Side-chain replacements in a minibinder for an SCP2 domain

The target was an SCP2 domain-containing protein from Pentapetalae.

Target sequence: MAENSTTQLKSDAIFDQMKLHLSTDDSKELIKKIGLVYQINIVPKKIRFSEKVYVVDLKKGKTKEGSYEDGKPDATFLFTDADFVKIATEKMNP

Starting minibinder: MSRREAERAAELAAAGLKELLRKYGEPPTMPLGESPEVMRELDNAESPEAFVQSLIDRARRESNPKRILRLMAIIAAVNLILLMAFLFSNN

This is the structural model for those sequences.
């Protein structure tokens, strides 16, 4: 069980899978149709700690950790780690 | 909800958000904690789809364009998350 964890979120695995899927050719048409840059800030359960920031760039088809550097994202969202995982995993485990 | 329904929902939410961003020019920061009613609905929802439907119903009742923008942005975020969950569960 790894200890280097002020940035280790349950959402990390979901973003890793998102990154993998966005790198495929199958996602290319969907990326074009959405065509927005979303910044997603995930707050760990301990609120005093730094949020982790992910960018889901559906103009270029990329995901990265960190703030969006090429301008202003089209929308910025704040989720708790628990809420983000709840939304994603209820769909994966109906 | 099927994958095709999730794709359509994400596309429609993105299109609506683009139009509202064009009108207002400023993307919102949407902390879920700013809206206790929305957080309660998320906690109480039977599914993410039911949560999205409750936000759509609220947006239909809303007359304030800035609040409609906030609701549409949350809808778009949730639909994006749901679509991605569908895509990697099928790949």
């Amino acid at each position: 069980m790894a200890e280097n964890s002020t940035t280790q979120l349950k959402s990390d695995a979901i973003f890793d899978q998102m990154k993998l899927h966005l790198s495929t050719d199958d996602s290319k048409e969907l990326i074009k149709k959405i065509g927005l840059v979303y910044q997603i800030n995930i707050v760990p359960k301990k609120i005093r700690f730094s949020e982790k920031v992910y960018v889901v760039d559906l103009k270029k088809g990329k995901t990265k950790e960190g703030s969006y550097e090429d301008g202003k994202p089209d929308a910025t969202f704040l989720f708790t780690d628990a809420d983000f995982v709840k939304i994603a995993t209820e769909k994966m485990n109906p | 909800m099927s994958r095709r329904e999730a794709e359509r929902a994400a596309e429609l939410a993105a299109a609506g958000l683009k139009e509202l961003l064009r009108k207002y020019g400023e993307p919102p920061t949407m902390p879920l904690g700013e809206s206790p009613e929305v957080m309660r609905e998320l906690d109480n929802a039977e599914s993410p789809e039911a949560f999205v439907q409750s936000l759509i119903d609220r947006a239909r009742r809303e007359s304030n364009p800035k609040r409609i923008l906030r609701l549409m942005a949350i809808i778009a975020a949730v639909n994006l998350i749901l679509l991605m969950a569908f895509l990697f569960s099928n790949n």

Every structure and binding outcome described here was computed, and none was measured.

1. In mutant M1R, predicted target binding was greatly diminished. Met1, at the binder's N terminus, had only grazed target Lys91, and with arginine there the binder could not be placed reliably on the target. Repulsion between two positive side chains may have contributed, but so marginal a contact hardly explains the size of the loss. The starting design remained the current lead.

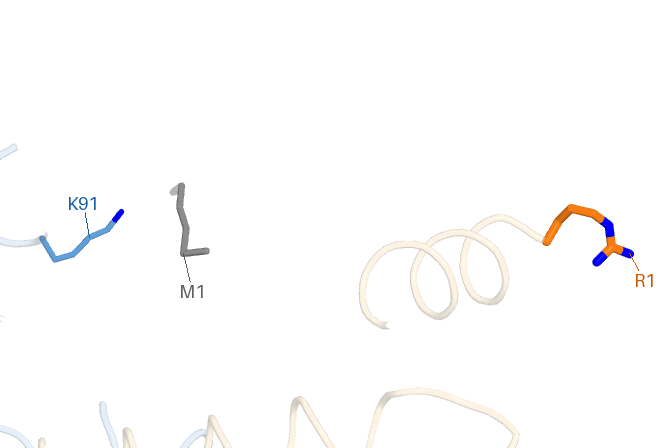
M1R beside target Lys91, with the variant laid onto the earlier pose, the old side chain gray, the new one orange and the target residue blue. In every panel, a dashed line is a polar contact in that particular model; the text counts only contacts that most of the models share.

2. As a variant of the current lead, A77L was predicted to be a much stronger binder. Ala77, in the binder's fourth helix, had rested against target Phe77; leucine kept that contact and also reached target Phe79. The larger aliphatic group probably filled space over these rings that a methyl group left open. Elsewhere, binder Thr29 and Leu42 gained contacts with target Thr76 and Lys86, respectively, while binder Ile81 left target Ile87. This candidate became the current lead.

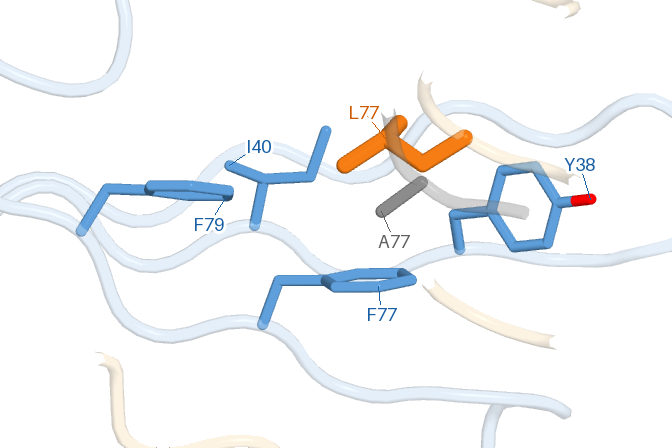
A77L with target Tyr38, Ile40, Phe77 and Phe79.

3. The computed effect of P28L on affinity was detrimental. In a binder loop, Pro28 had touched target Ala75 and made a backbone hydrogen bond to Thr76 in the same target strand. Leucine retained both interactions, but the neighboring binder residues Pro27 and Thr29 lost their respective contacts with target Asp74 and Thr76. Proline's ring may have held the loop in a shape that fitted the strand. Contacts gained farther away did not appear to compensate, and proline was kept.

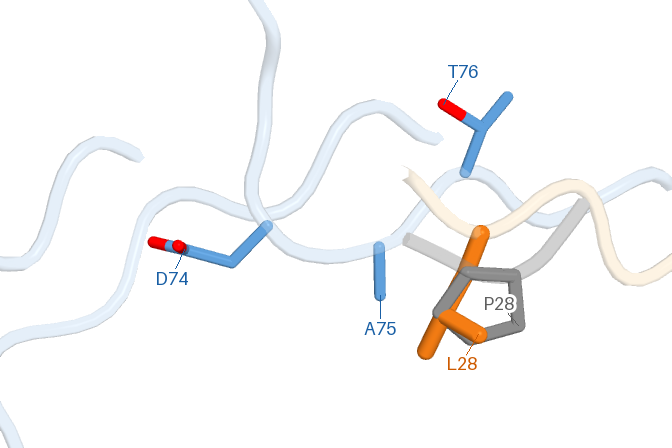
P28L with target Asp74, Ala75 and Thr76.

4. Set against the current lead, the A10Y variant was predicted to bind far more weakly. Ala10, in the binder's first helix, had made only glancing contact with target Ile34, and the tyrosine variant had no dependable bound arrangement. A phenolic ring may have been too bulky for this position, although that remained an inference. The replacement was dropped.

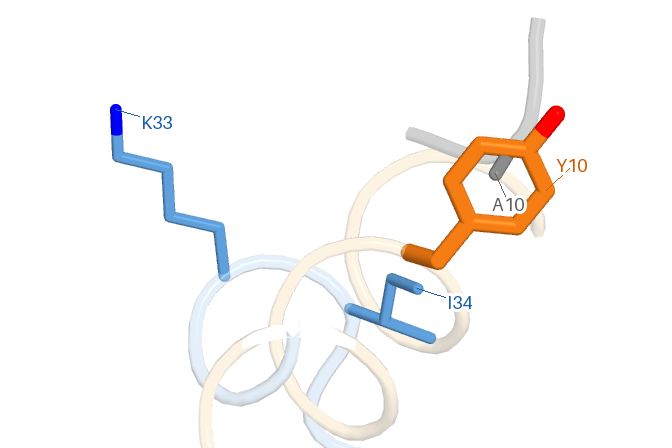
A10Y laid onto the earlier pose, with target Lys33 and Ile34.

5. Modelling suggested that R3L severely hindered recognition of the target. Arg3, near the start of the binder's first helix, had formed a salt bridge with target Asp26. Leucine offers no charge to a carboxylate, and the binder's placement became uncertain. The ion pair plausibly anchored this end of the helix, and arginine stayed.

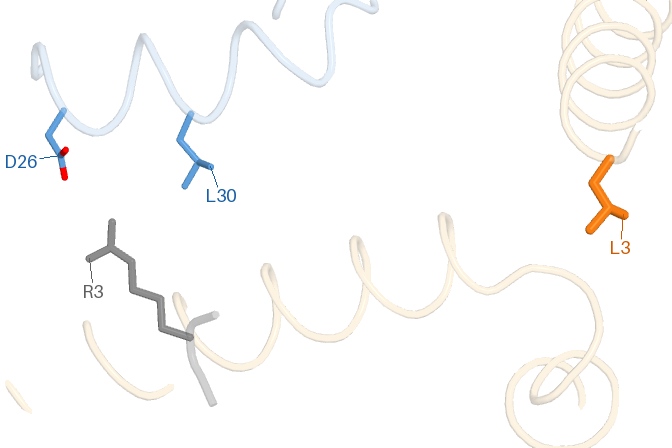
R3L laid onto the earlier pose, with target Asp26 and Leu30.

6. Carrying M84I, the binder was expected to bind the target much as before. Met84 in its fourth helix had lain against target Leu22, whereas isoleucine met target Met18 and His21. One hydrophobic side chain apparently substituted for the other by finding different partners on the same helical surface. The current lead was unchanged.

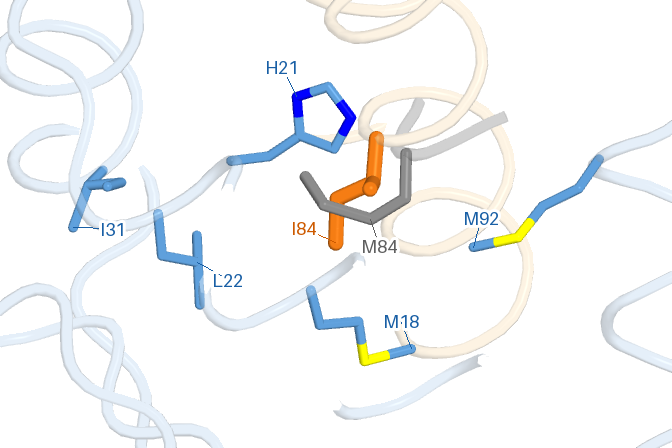
M84I with target Met18, His21, Leu22, Ile31 and Met92.

7. In mutant E7K, predicted target binding was essentially preserved. Both glutamate and lysine at this position in the binder's first helix leaned on target Leu30. Tolerance of the charge reversal suggested that the contact relied on the methylene groups common to both side chains. The replacement was not carried forward.

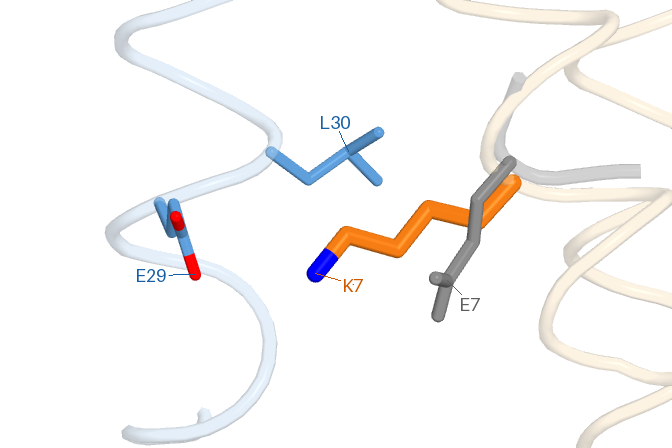
E7K with target Glu29 and Leu30.

8. As a variant of the current lead, L42D was a far weaker binder in the prediction. Leu42, in the binder's second helix, had nestled against target Lys86, Ile87 and Lys91; with aspartate, no trustworthy complex emerged. Nearby lysines might seem to invite an acid, but their hydrocarbon stems can combine with isoleucine to form a nonpolar surface. A short, strongly hydrated carboxylate probably suited that surface poorly. Leucine was retained.

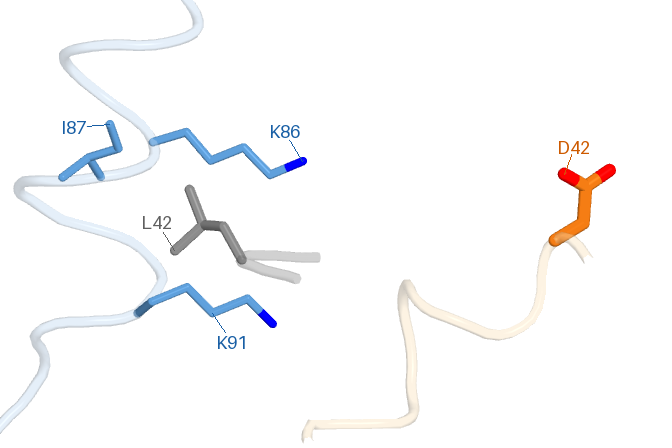
L42D laid onto the earlier pose, with target Lys86, Ile87 and Lys91.

9. The predicted effect of S35A on affinity was strongly beneficial. Ser35, in the binder's second helix, had lacked a consistent target partner, whereas alanine met target Phe79 and the binder settled into a shifted position. Binder Leu32 gained target Val43 and Thr80, and binder Pro36 took over from Met39 beside target Asp83, while the first helix gave up some contact with target Gly35 and Leu36. Removing a hydroxyl, which is costly to bury unpaired, may have let the second helix approach the aromatic ring. The candidate, bearing S35A/A77L, became the current lead.

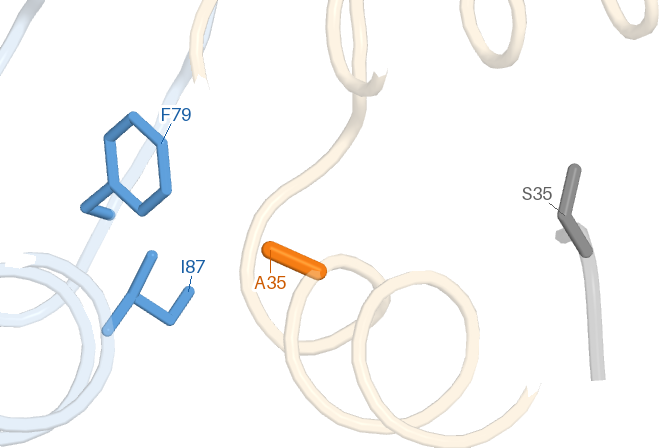
S35A with target Phe79 and Ile87, the old binder laid onto the new pose.

10. Compared with the current lead, the N79F variant was computed to bind much more weakly. Asn79, in the binder's fourth helix, had touched target Ile34 and Tyr38 and hydrogen-bonded to the tyrosine. Phenylalanine kept both neighbors and added target Leu58, but forfeited that bond. Although the backbone of binder Ala76 now bonded to target Tyr38, contacts with target Val43 and Asp83 were lost elsewhere. The missing polar group, the added bulk or both could have been responsible. Asparagine was kept.

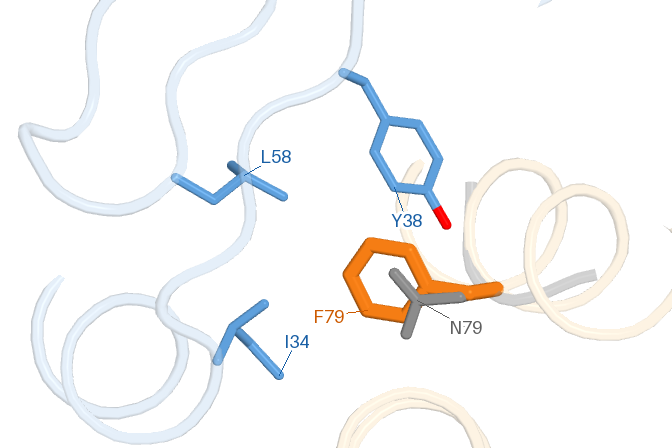
N79F with target Ile34, Tyr38 and Leu58.

11. Modelling suggested that A50E had little effect on recognition of the target. Neither alanine nor glutamate at this site in the binder's third helix made a persistent target contact, so the added charge presumably had no partner to attract or repel. The current lead stood.

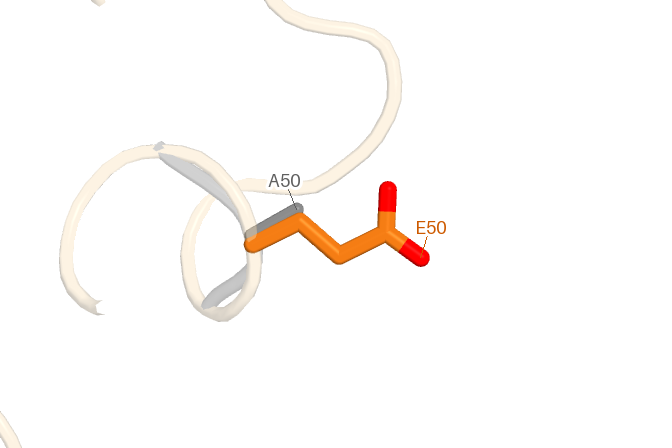
A50E, with no target residue near enough to be drawn.

12. With R22E, the binder was predicted to engage the target about as readily as before. Arg22 belonged to the binder's first helix but had no regular partner on the target, and glutamate found none either. This probably explained why reversing the charge mattered so little. The replacement was set aside.

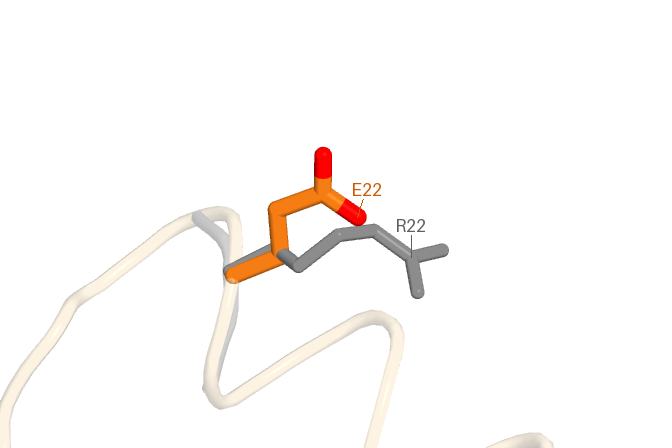
R22E, with no target residue within drawing range.

13. As a variant of the current lead, L77F was modelled as a roughly equal binder. Like leucine, phenylalanine in the binder's fourth helix contacted target Phe77 and Phe79, and it extended to target Ile87. The helix also gained contacts with target Tyr38 and Ile34, while binder Met39 lost target Glu90. Alanine, leucine and phenylalanine together suggested that reaching both target rings mattered and further bulk added little. Leucine stayed.

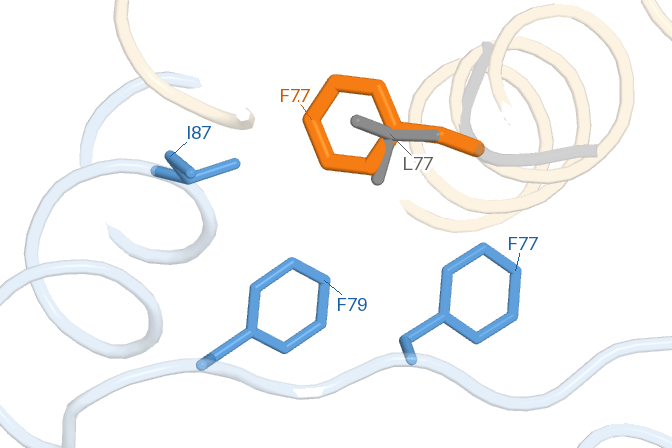
L77F with target Phe77, Phe79 and Ile87.

14. No appreciable effect on affinity was expected from L83A. Leu83, in the binder's fourth helix, had rested on target Leu58, whereas alanine only brushed that residue and target Ile34. Other parts of the binder lost contacts with target Ser27 and Leu30 and gained them with target Gly35 and Tyr38. The leucine thus seemed dispensable in this setting, but its removal offered no advantage and was not adopted.

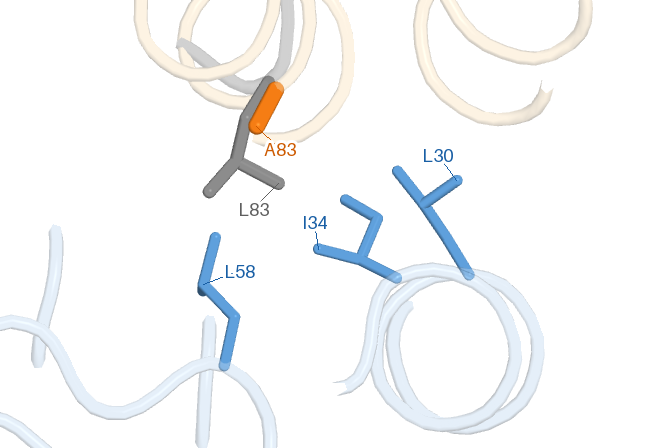
L83A with target Leu30, Ile34 and Leu58.

15. Relative to the current lead, the M39R variant was predicted to bind far less tightly. Met39, in the binder's second helix, had lain across target Ile87 and Glu90. Arginine instead formed a salt bridge with target Asp83, and the binder shifted. Binder Leu32 lost target Val43, Leu78 and Thr80, although binder Leu17, Lys18 and Pro31 gained contacts. The new ion pair apparently could not repay the disrupted nonpolar packing, and methionine was retained.

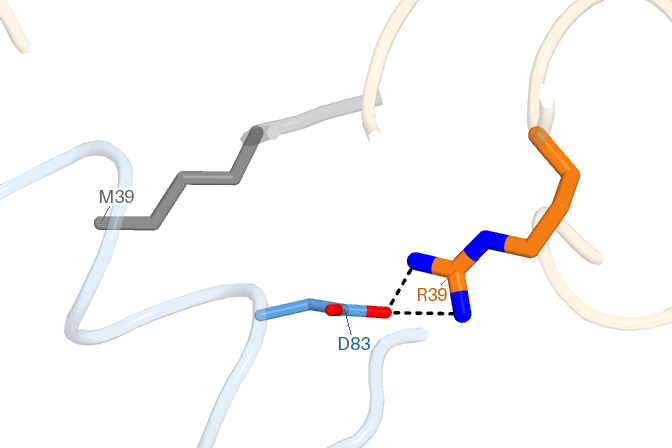
M39R with target Asp83, the old binder laid onto the new pose.

16. The prediction suggested that E11D left recognition of the target largely unaffected. Glu11, in the binder's first helix, had touched target Leu30 and Lys33 and formed a salt bridge with the lysine. Aspartate, shorter by a methylene group, kept the bridge without the packing. The extra length therefore seemed unimportant, while the need for the charge went untested. The current lead kept glutamate.

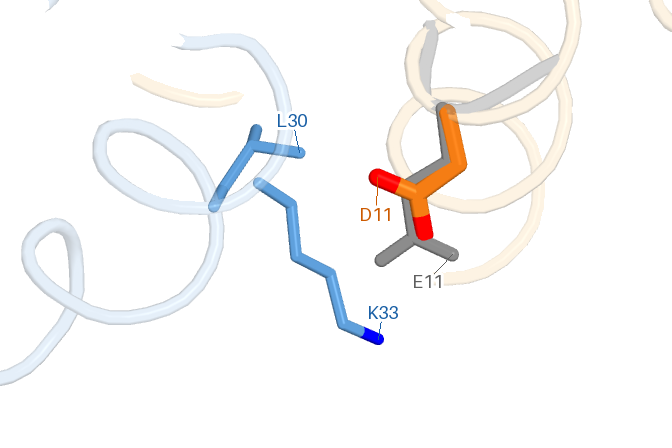
E11D with target Leu30 and Lys33.

17. Bearing I81F, the binder was expected to bind about as well as before. Ile81 in its fourth helix had contacted target Ile87 and Lys91, to which phenylalanine added target Phe79, Phe84 and Ala88. There were further gains nearby, but binder Met39, Leu80 and Phe88 lost target Glu90, Phe79 and Ile14, respectively. The ring may have redistributed the packing without improving it, and it was not carried forward.

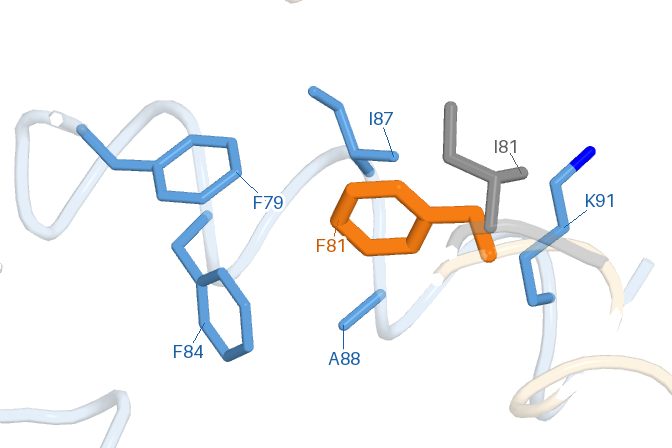
I81F with target Phe79, Phe84, Ile87, Ala88 and Lys91.

18. In mutant N79D, computed target binding was broadly preserved. Aspartate in the binder's fourth helix reproduced asparagine's contacts with target Ile34 and Tyr38, including the hydrogen bond to the tyrosine, although binder Leu80 lost touch with that ring. Taken with N79F, this suggested a preference for a compact hydrogen-bond acceptor, whether neutral or charged. The current lead was unchanged.

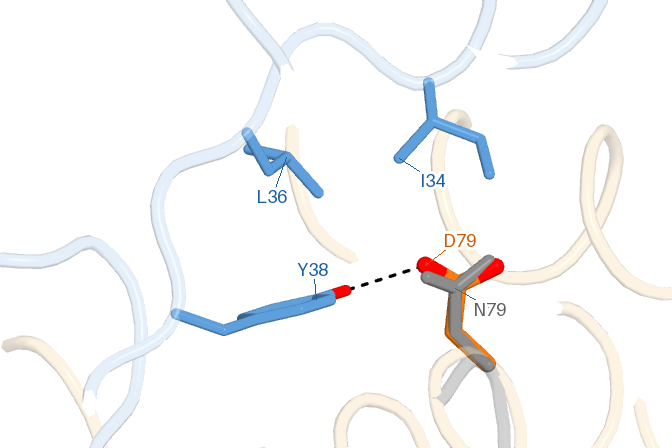
N79D with target Ile34, Leu36 and Tyr38.

The best design overall was S35A/A77L, which had a confidently modelled interface and was predicted to bind far better than the starting minibinder.

Final sequence: MSRREAERAAELAAAGLKELLRKYGEPPTMPLGEAPEVMRELDNAESPEAFVQSLIDRARRESNPKRILRLMAIIALVNLILLMAFLFSNN

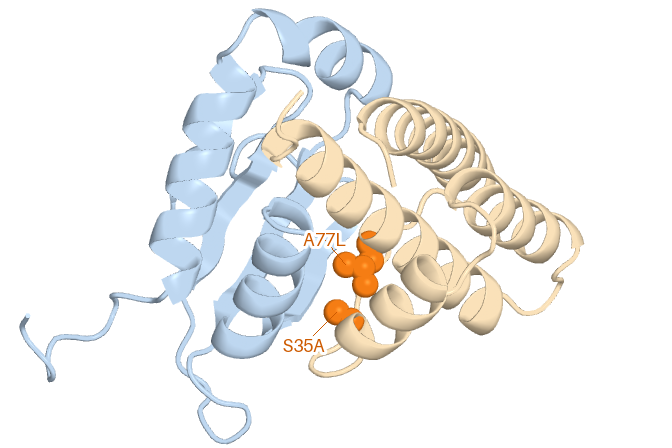
The whole final complex, with the target pale blue, the binder pale orange and the side chains that differ from the start as orange spheres.

The predictions favored a binder that covered target Phe77 and Phe79 with nonpolar side chains: leucine or phenylalanine at binder position 77, and alanine in preference to serine at position 35. Around this center, they favored hydrophobic residues at binder positions 39 and 42, both of which lay against target Ile87 when tested, and proline at position 28 beside the target strand. The favored polar partners were binder Arg3 for target Asp26, and asparagine or aspartate at binder position 79 for target Tyr38.

The predictions argued against the charged residues tried at binder positions 39 and 42, aromatic bulk at 10 and 79, leucine at 3 and 28, and, for unclear reasons, arginine at 1. They tolerated charge changes at binder positions 7, 22 and 50, a shorter acid at 11, and the nonpolar alternatives tried at 81, 83 and 84. An extra contact or salt bridge did not by itself improve predicted binding; both large gains came from replacements that brought a nonpolar side chain onto target Phe79.